# Varying a nanobody against a YdhG-like protein

The surface this nanobody covers is a patchwork of strands, loops and part of a helix, rich in aromatic side chains with polar and charged ones among them. It belongs to a YdhG-like domain-containing protein from Bacteroidota.

Target sequence: MKTFKDVDEYINIFLSEGQESLKEMRSVITKLLVVPGESISYEMPAYNINGRPLLYFASFKNHIGFYALPSAHAEFYKGLAKYKKGKGSVQFPLAERLPLELISKIVKFRVTKIL

Starting nanobody: EVQLVESGGGLVQPGGSLRLSCAASGFTDEFYSISWVRQAPGKGLEWIGRINFEGYTDYNPSLESLVTISRDNSKNTLYLQMNSLRAEDTATYYCARSRGMNPYPLSSIDYWGQGTTVTVSS

A model of the two together, with the target as the first chain:
């Protein structure tokens, strides 16, 4: 059974185009955290602060799924309006550049809610 | 507890269509996907496709034009629509849950239904 040891291993199984977007997502998240709890949970990249869940992301055929918990998705509902989304999820198409500034704002919001 | 119950199997003539159902219960609102998987007599498992908690679907490329997976959230039910059935589609069909969206669809299944049998025969 194939499971992932870490986020490096997870990213490495995808094609080079998909890897670039995943590395950008990872970079935005890790730059905002002093000591990020980076791991694999639910077979996808997962982040926590002091054991409390922060966010997750995953790669699919044509998008990256971003899961920052319901309060963050509700707070940024208008900024996320053009994307396919659910209560605690949003899909960023791989055919488009990731909205890195928006993602950064969402991550900062989640950090303040934990602290 | 997680429960997956398939139904809708039976005998169908070649060229016919059939819709299978998977009643799913006991799930938390967490990151799961549910796959349809089949096993023809004497053969290995063949992944058909899946739908995740967001409603995103992906399919085995060899079957994509023949099948459609859908979800009715009001009934907690998943469907597999199969069209233009052939004798080689004779199999036991399972719905199966996995955590997350592993790129290797069969590798993380943690719950299986008991299956429903489809026989395609004249």

All structures and binding changes here are computed, not measured in the lab. Residues are numbered sequentially along each chain, not by an antibody scheme. Every substitution is in the nanobody, and each variant is compared with the working design, the best so far.

## 1. E54L

What happens when E54L puts a hydrophobic residue in CDR2? The variant ranks lower. Leucine removes a negative charge, but neither this variant nor the start is placed reliably on the target, so contacts cannot explain the result.

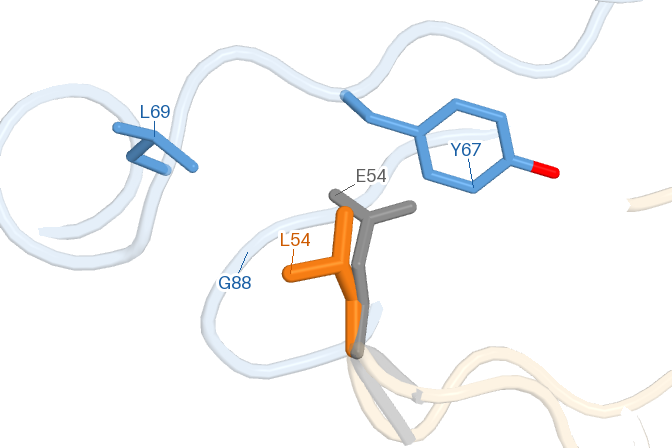
E54L near target Y67, L69 and G88, with the old binder laid onto the new pose (old side chain gray, new one orange, target residues blue). Each close-up shows one of several predicted models, with close polar atoms joined by dashes; the text goes by what most predictions agree on, which may be fewer bonds.

## 2. Y32W/N102K

How does Y32W/N102K fare, enlarging a CDR1 ring and adding a positive charge to CDR3? The predicted effect is negative. The binding geometry remains uncertain, and neither substitution can be blamed alone.

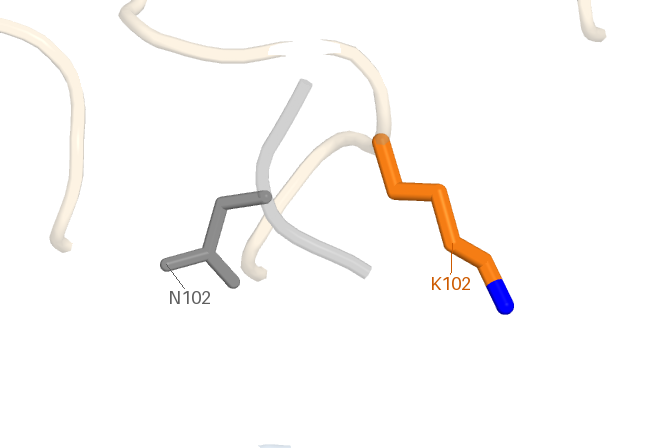
N102K, with the old binder laid onto the new pose and no target residue near enough to draw.

## 3. E30Y/F31L

What does E30Y/F31L do in CDR1? It is expected to hurt. The loop loses an acid and its aromatic ring shifts one position, but there is no dependable pose to show why that matters.

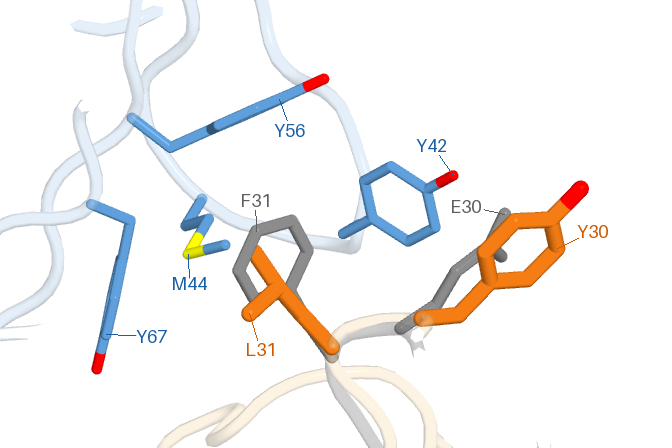
E30Y/F31L with target Y42, M44, Y56 and Y67.

## 4. Y56F

Does removing a CDR2 hydroxyl through Y56F matter? The variant comes out behind in the prediction, so the start remains the working design. The hydroxyl may be useful, though the uncertain placement identifies no partner for it.

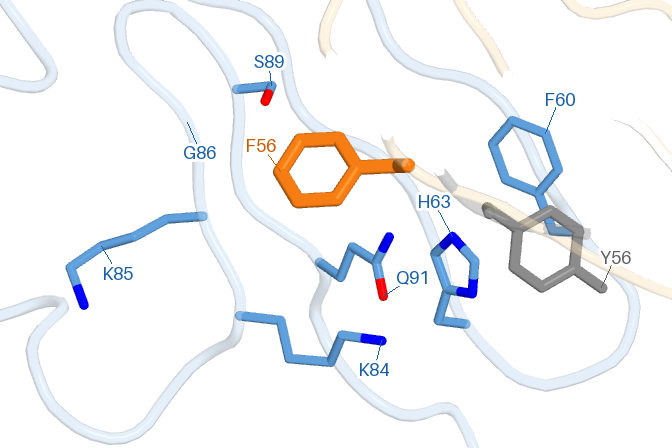
Y56F with target residues including F60, H63 and Q91.

## 5. S108N

What follows from S108N, which lengthens a polar side chain in CDR3? It ranks higher and becomes the working design. The nanobody now has a credible pose, in which N108 hydrogen-bonds to target E43. An amide reaches farther than a serine hydroxyl and can donate to a carboxylate, but without a reliable earlier pose, the gain cannot be pinned on that bond.

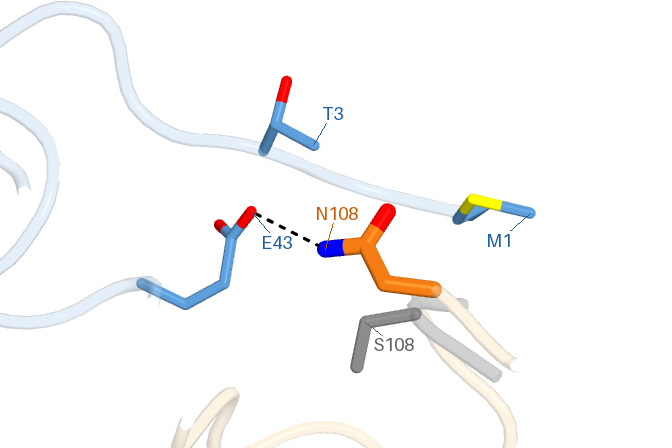
S108N with target M1, T3 and E43.

## 6. D29R/R99V

How does D29R/R99V perform, reversing a CDR1 charge and removing one from CDR3? It ranks far lower. Binder D29 and R99 both rest against target Y42 in the working design, whereas the variant has no clear placement. Disturbed packing around that ring is a plausible cause, though the two substitutions are not separated.

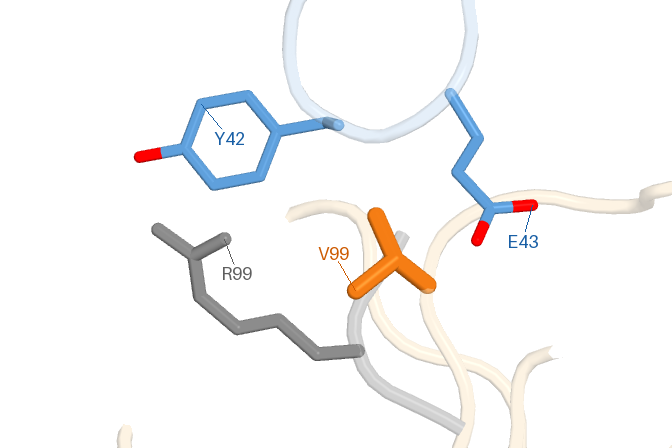
R99V with target Y42 and E43.

## 7. F31M

What is the effect of F31M, an exchange of hydrophobic residues in CDR1? It is expected to hurt greatly. Binder F31 nestles among target Y42, M44, Y56 and Y67, and with methionine the pose becomes unreliable. This largely aromatic cluster probably suits a broad, rigid ring better than a flexible chain.

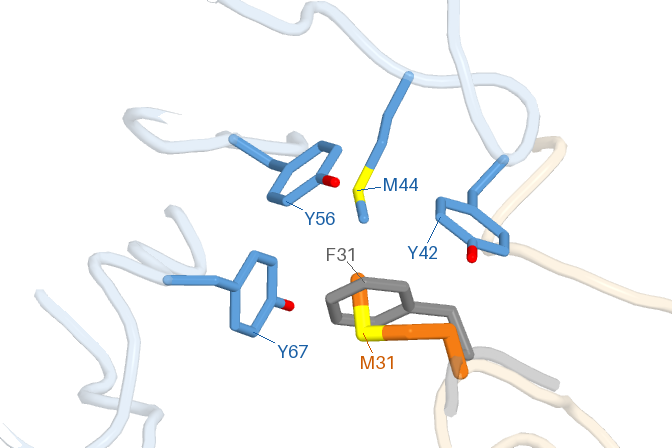
F31M with target Y42, M44, Y56 and Y67.

## 8. Y56D

Where does Y56D rank, with an acid replacing a CDR2 ring? It comes out far behind in the prediction. Binder Y56 lies against target F60 and H63, while the variant cannot be positioned with confidence. Aspartate is probably too short and too costly to strip of water to cover those rings.

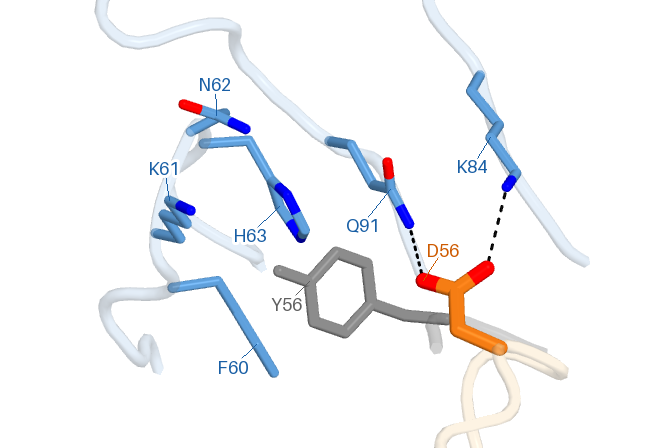
Y56D with target residues including F60, K61 and H63.

## 9. E54D

What happens when E54D shortens a CDR2 acid by one carbon? The predicted effect is strongly positive, and the substitution joins S108N in the working design. Binder E54 presses against target Y67 and hydrogen-bonds to it, whereas D54 only grazes target Y67, S89 and Q91.

Reduced contact does not itself explain the gain. One possibility is that aspartate keeps the charge while leaving its neighbors more room to settle. A modelled hydrogen bond is not always worth preserving.

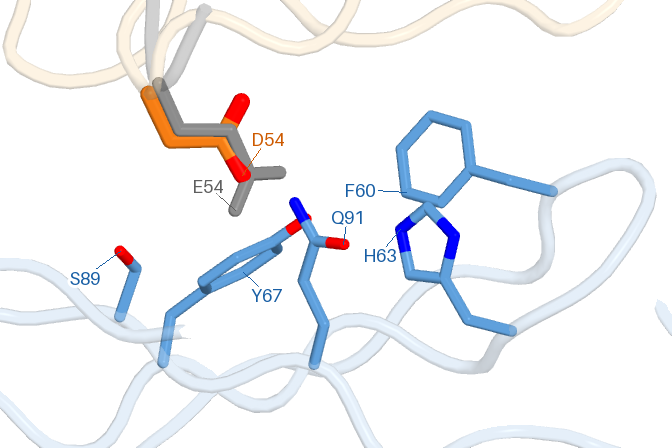
E54D with target residues including Y67, S89 and Q91.

## 10. D29Y

How does an extra CDR1 ring from D29Y affect the design? It ranks far lower. Binder D29 sits against target Y42, and tyrosine leaves no trustworthy pose. Two rings can stack favorably, but this spot may need aspartate's small size or negative charge.

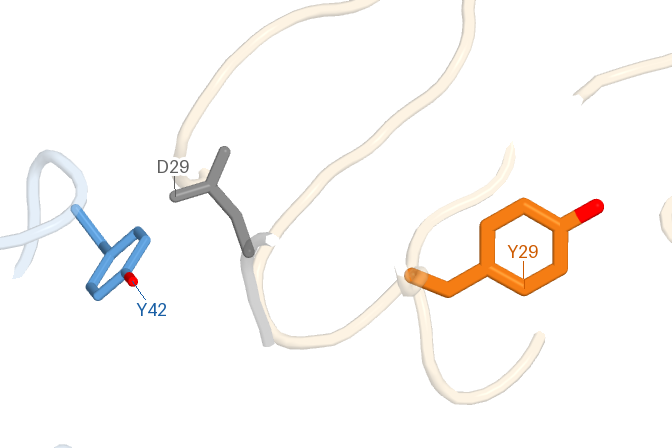
D29Y near target Y42, with the variant laid onto the earlier design's pose.

## 11. M101L/N102S

What comes of M101L/N102S in CDR3? The pair is expected to help, and both substitutions are carried forward. Like methionine, L101 touches target M44, F60 and Y67 and forms a backbone-to-backbone hydrogen bond with target Y42. S102 leans on target E43, as asparagine does. The partners are unchanged, so the more compact side chains may simply fit better, and neither earns the credit alone.

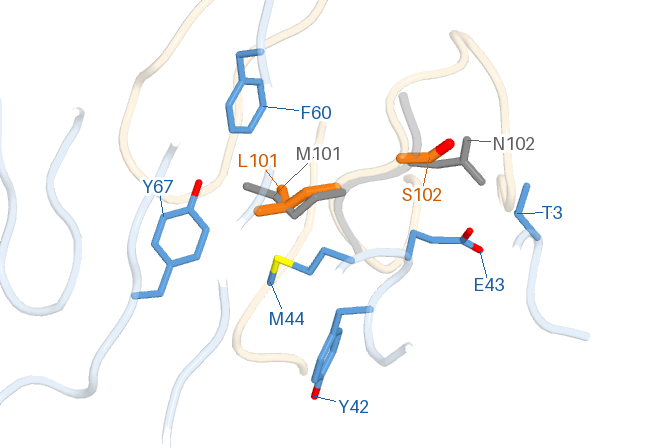
M101L/N102S with target residues including Y42, E43, M44, F60 and Y67.

## 12. S102G

What if S102G removes a CDR3 side chain altogether? The variant ranks about level, and the working design keeps serine. Packing against target E43 gives way to a hydrogen bond from the glycine backbone to that residue, while binder L101 loses touch with target F60. These changes may offset each other.

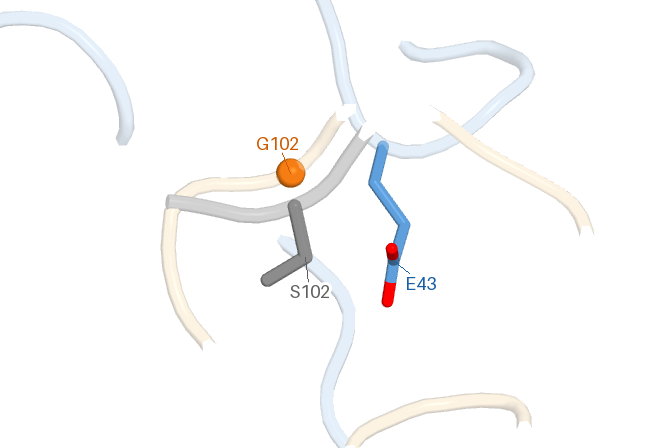
S102G with target E43.

## 13. D54G/N108Y

How does D54G/N108Y fare, trimming CDR2 and adding bulk to CDR3? The predicted effect is strongly negative. In the working design, D54 brushes target Y67, S89 and Q91, and N108 bonds to target E43. The variant has no reliable placement. Glycine could loosen its loop or tyrosine could crowd the interface, but the pair cannot distinguish these causes.

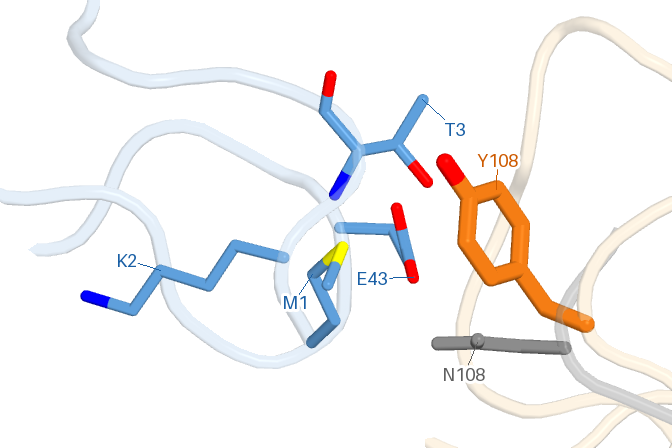
N108Y near target M1, K2, T3 and E43, with the variant laid onto the earlier design's pose.

## 14. G100V

What does a branched side chain from G100V do in CDR3? It comes out far behind in the prediction. Glycine only skims target Y42 and E43, whereas valine packs against both. Binder Y104 also gains contact with target K2, but binder R99 leaves target Y42. Valine may displace a neighbor or restrict a backbone shape that glycine allows, so added contact need not mean a better fit.

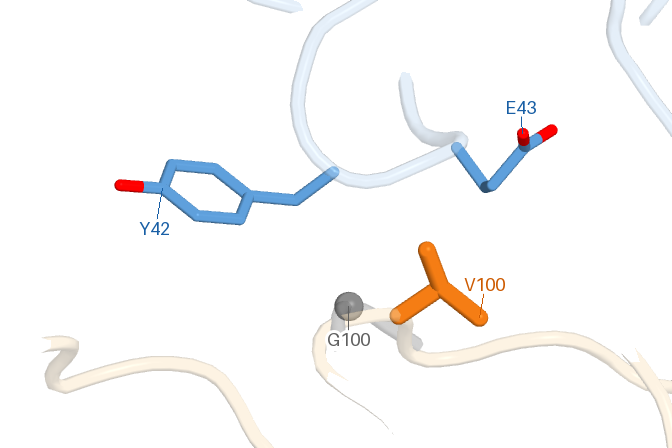
G100V with target Y42 and E43.

## 15. N108G

What changes when N108G removes the CDR3 amide? The predicted effect is about neutral, and asparagine stays. Its hydrogen bond to target E43 is replaced by a faint touch, suggesting that the bond is dispensable in this design.

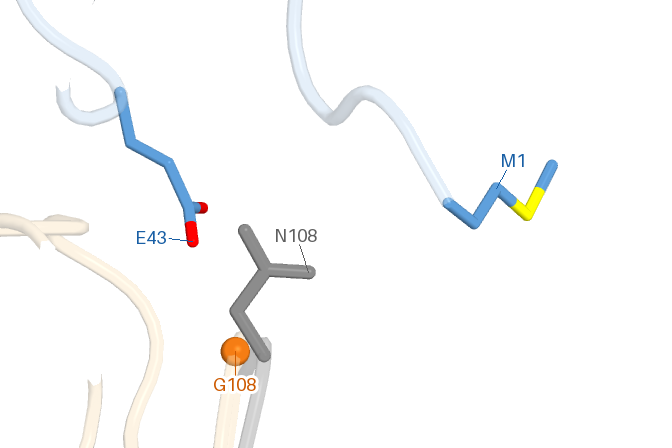
N108G with target M1 and E43.

## 16. R99I

How does R99I compare, replacing a CDR3 charge with a branched hydrocarbon? It ranks about the same, and arginine is retained. Isoleucine also lies against target Y42, although binder N108 loses its bond to target E43. Packing seems to matter more here than positive charge.

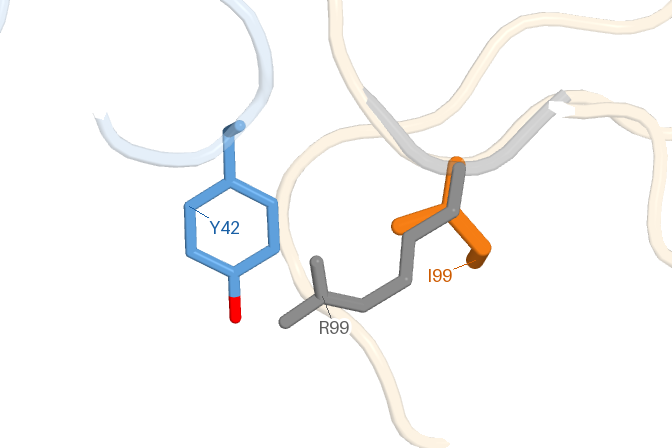
R99I with target Y42.

## The resulting design

The best design carries E54D/M101L/N102S/S108N. It ranks far higher than the start, and its interface is predicted with confidence.

Final sequence: EVQLVESGGGLVQPGGSLRLSCAASGFTDEFYSISWVRQAPGKGLEWIGRINFDGYTDYNPSLESLVTISRDNSKNTLYLQMNSLRAEDTATYYCARSRGLSPYPLSNIDYWGQGTTVTVSS

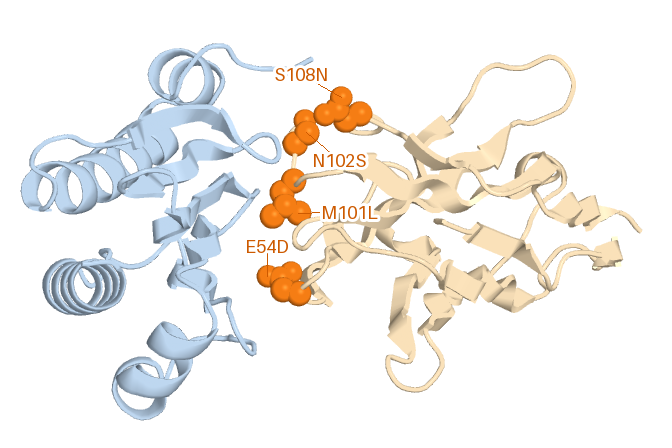
The whole final complex, with the target pale blue, the binder pale orange and side chains that differ from the start as orange spheres.

## What this target wants from a binder

The predictions favor aromatic and hydrophobic cover for the target's rings. Binder F31 and L101 share target M44 and Y67, and the L101 backbone bonds to target Y42. In CDR2, F53 meets target Y67 and S89, while Y56 covers target F60 and H63. In CDR3, P103 and Y104 cover the patch around target F4 and I13, and S107 bonds to target T3. The roles of F53, P103, Y104 and S107 rest on the modelled structure alone.

Around this core, the predictions favor short acids at binder positions 29 and 54 and glycine at 100. There is more latitude elsewhere: arginine or isoleucine at 99, serine or glycine at 102, and asparagine or glycine at 108. They disfavor giving up phenylalanine at 31 or tyrosine at 56, and adding bulk at 29, 54 or 100.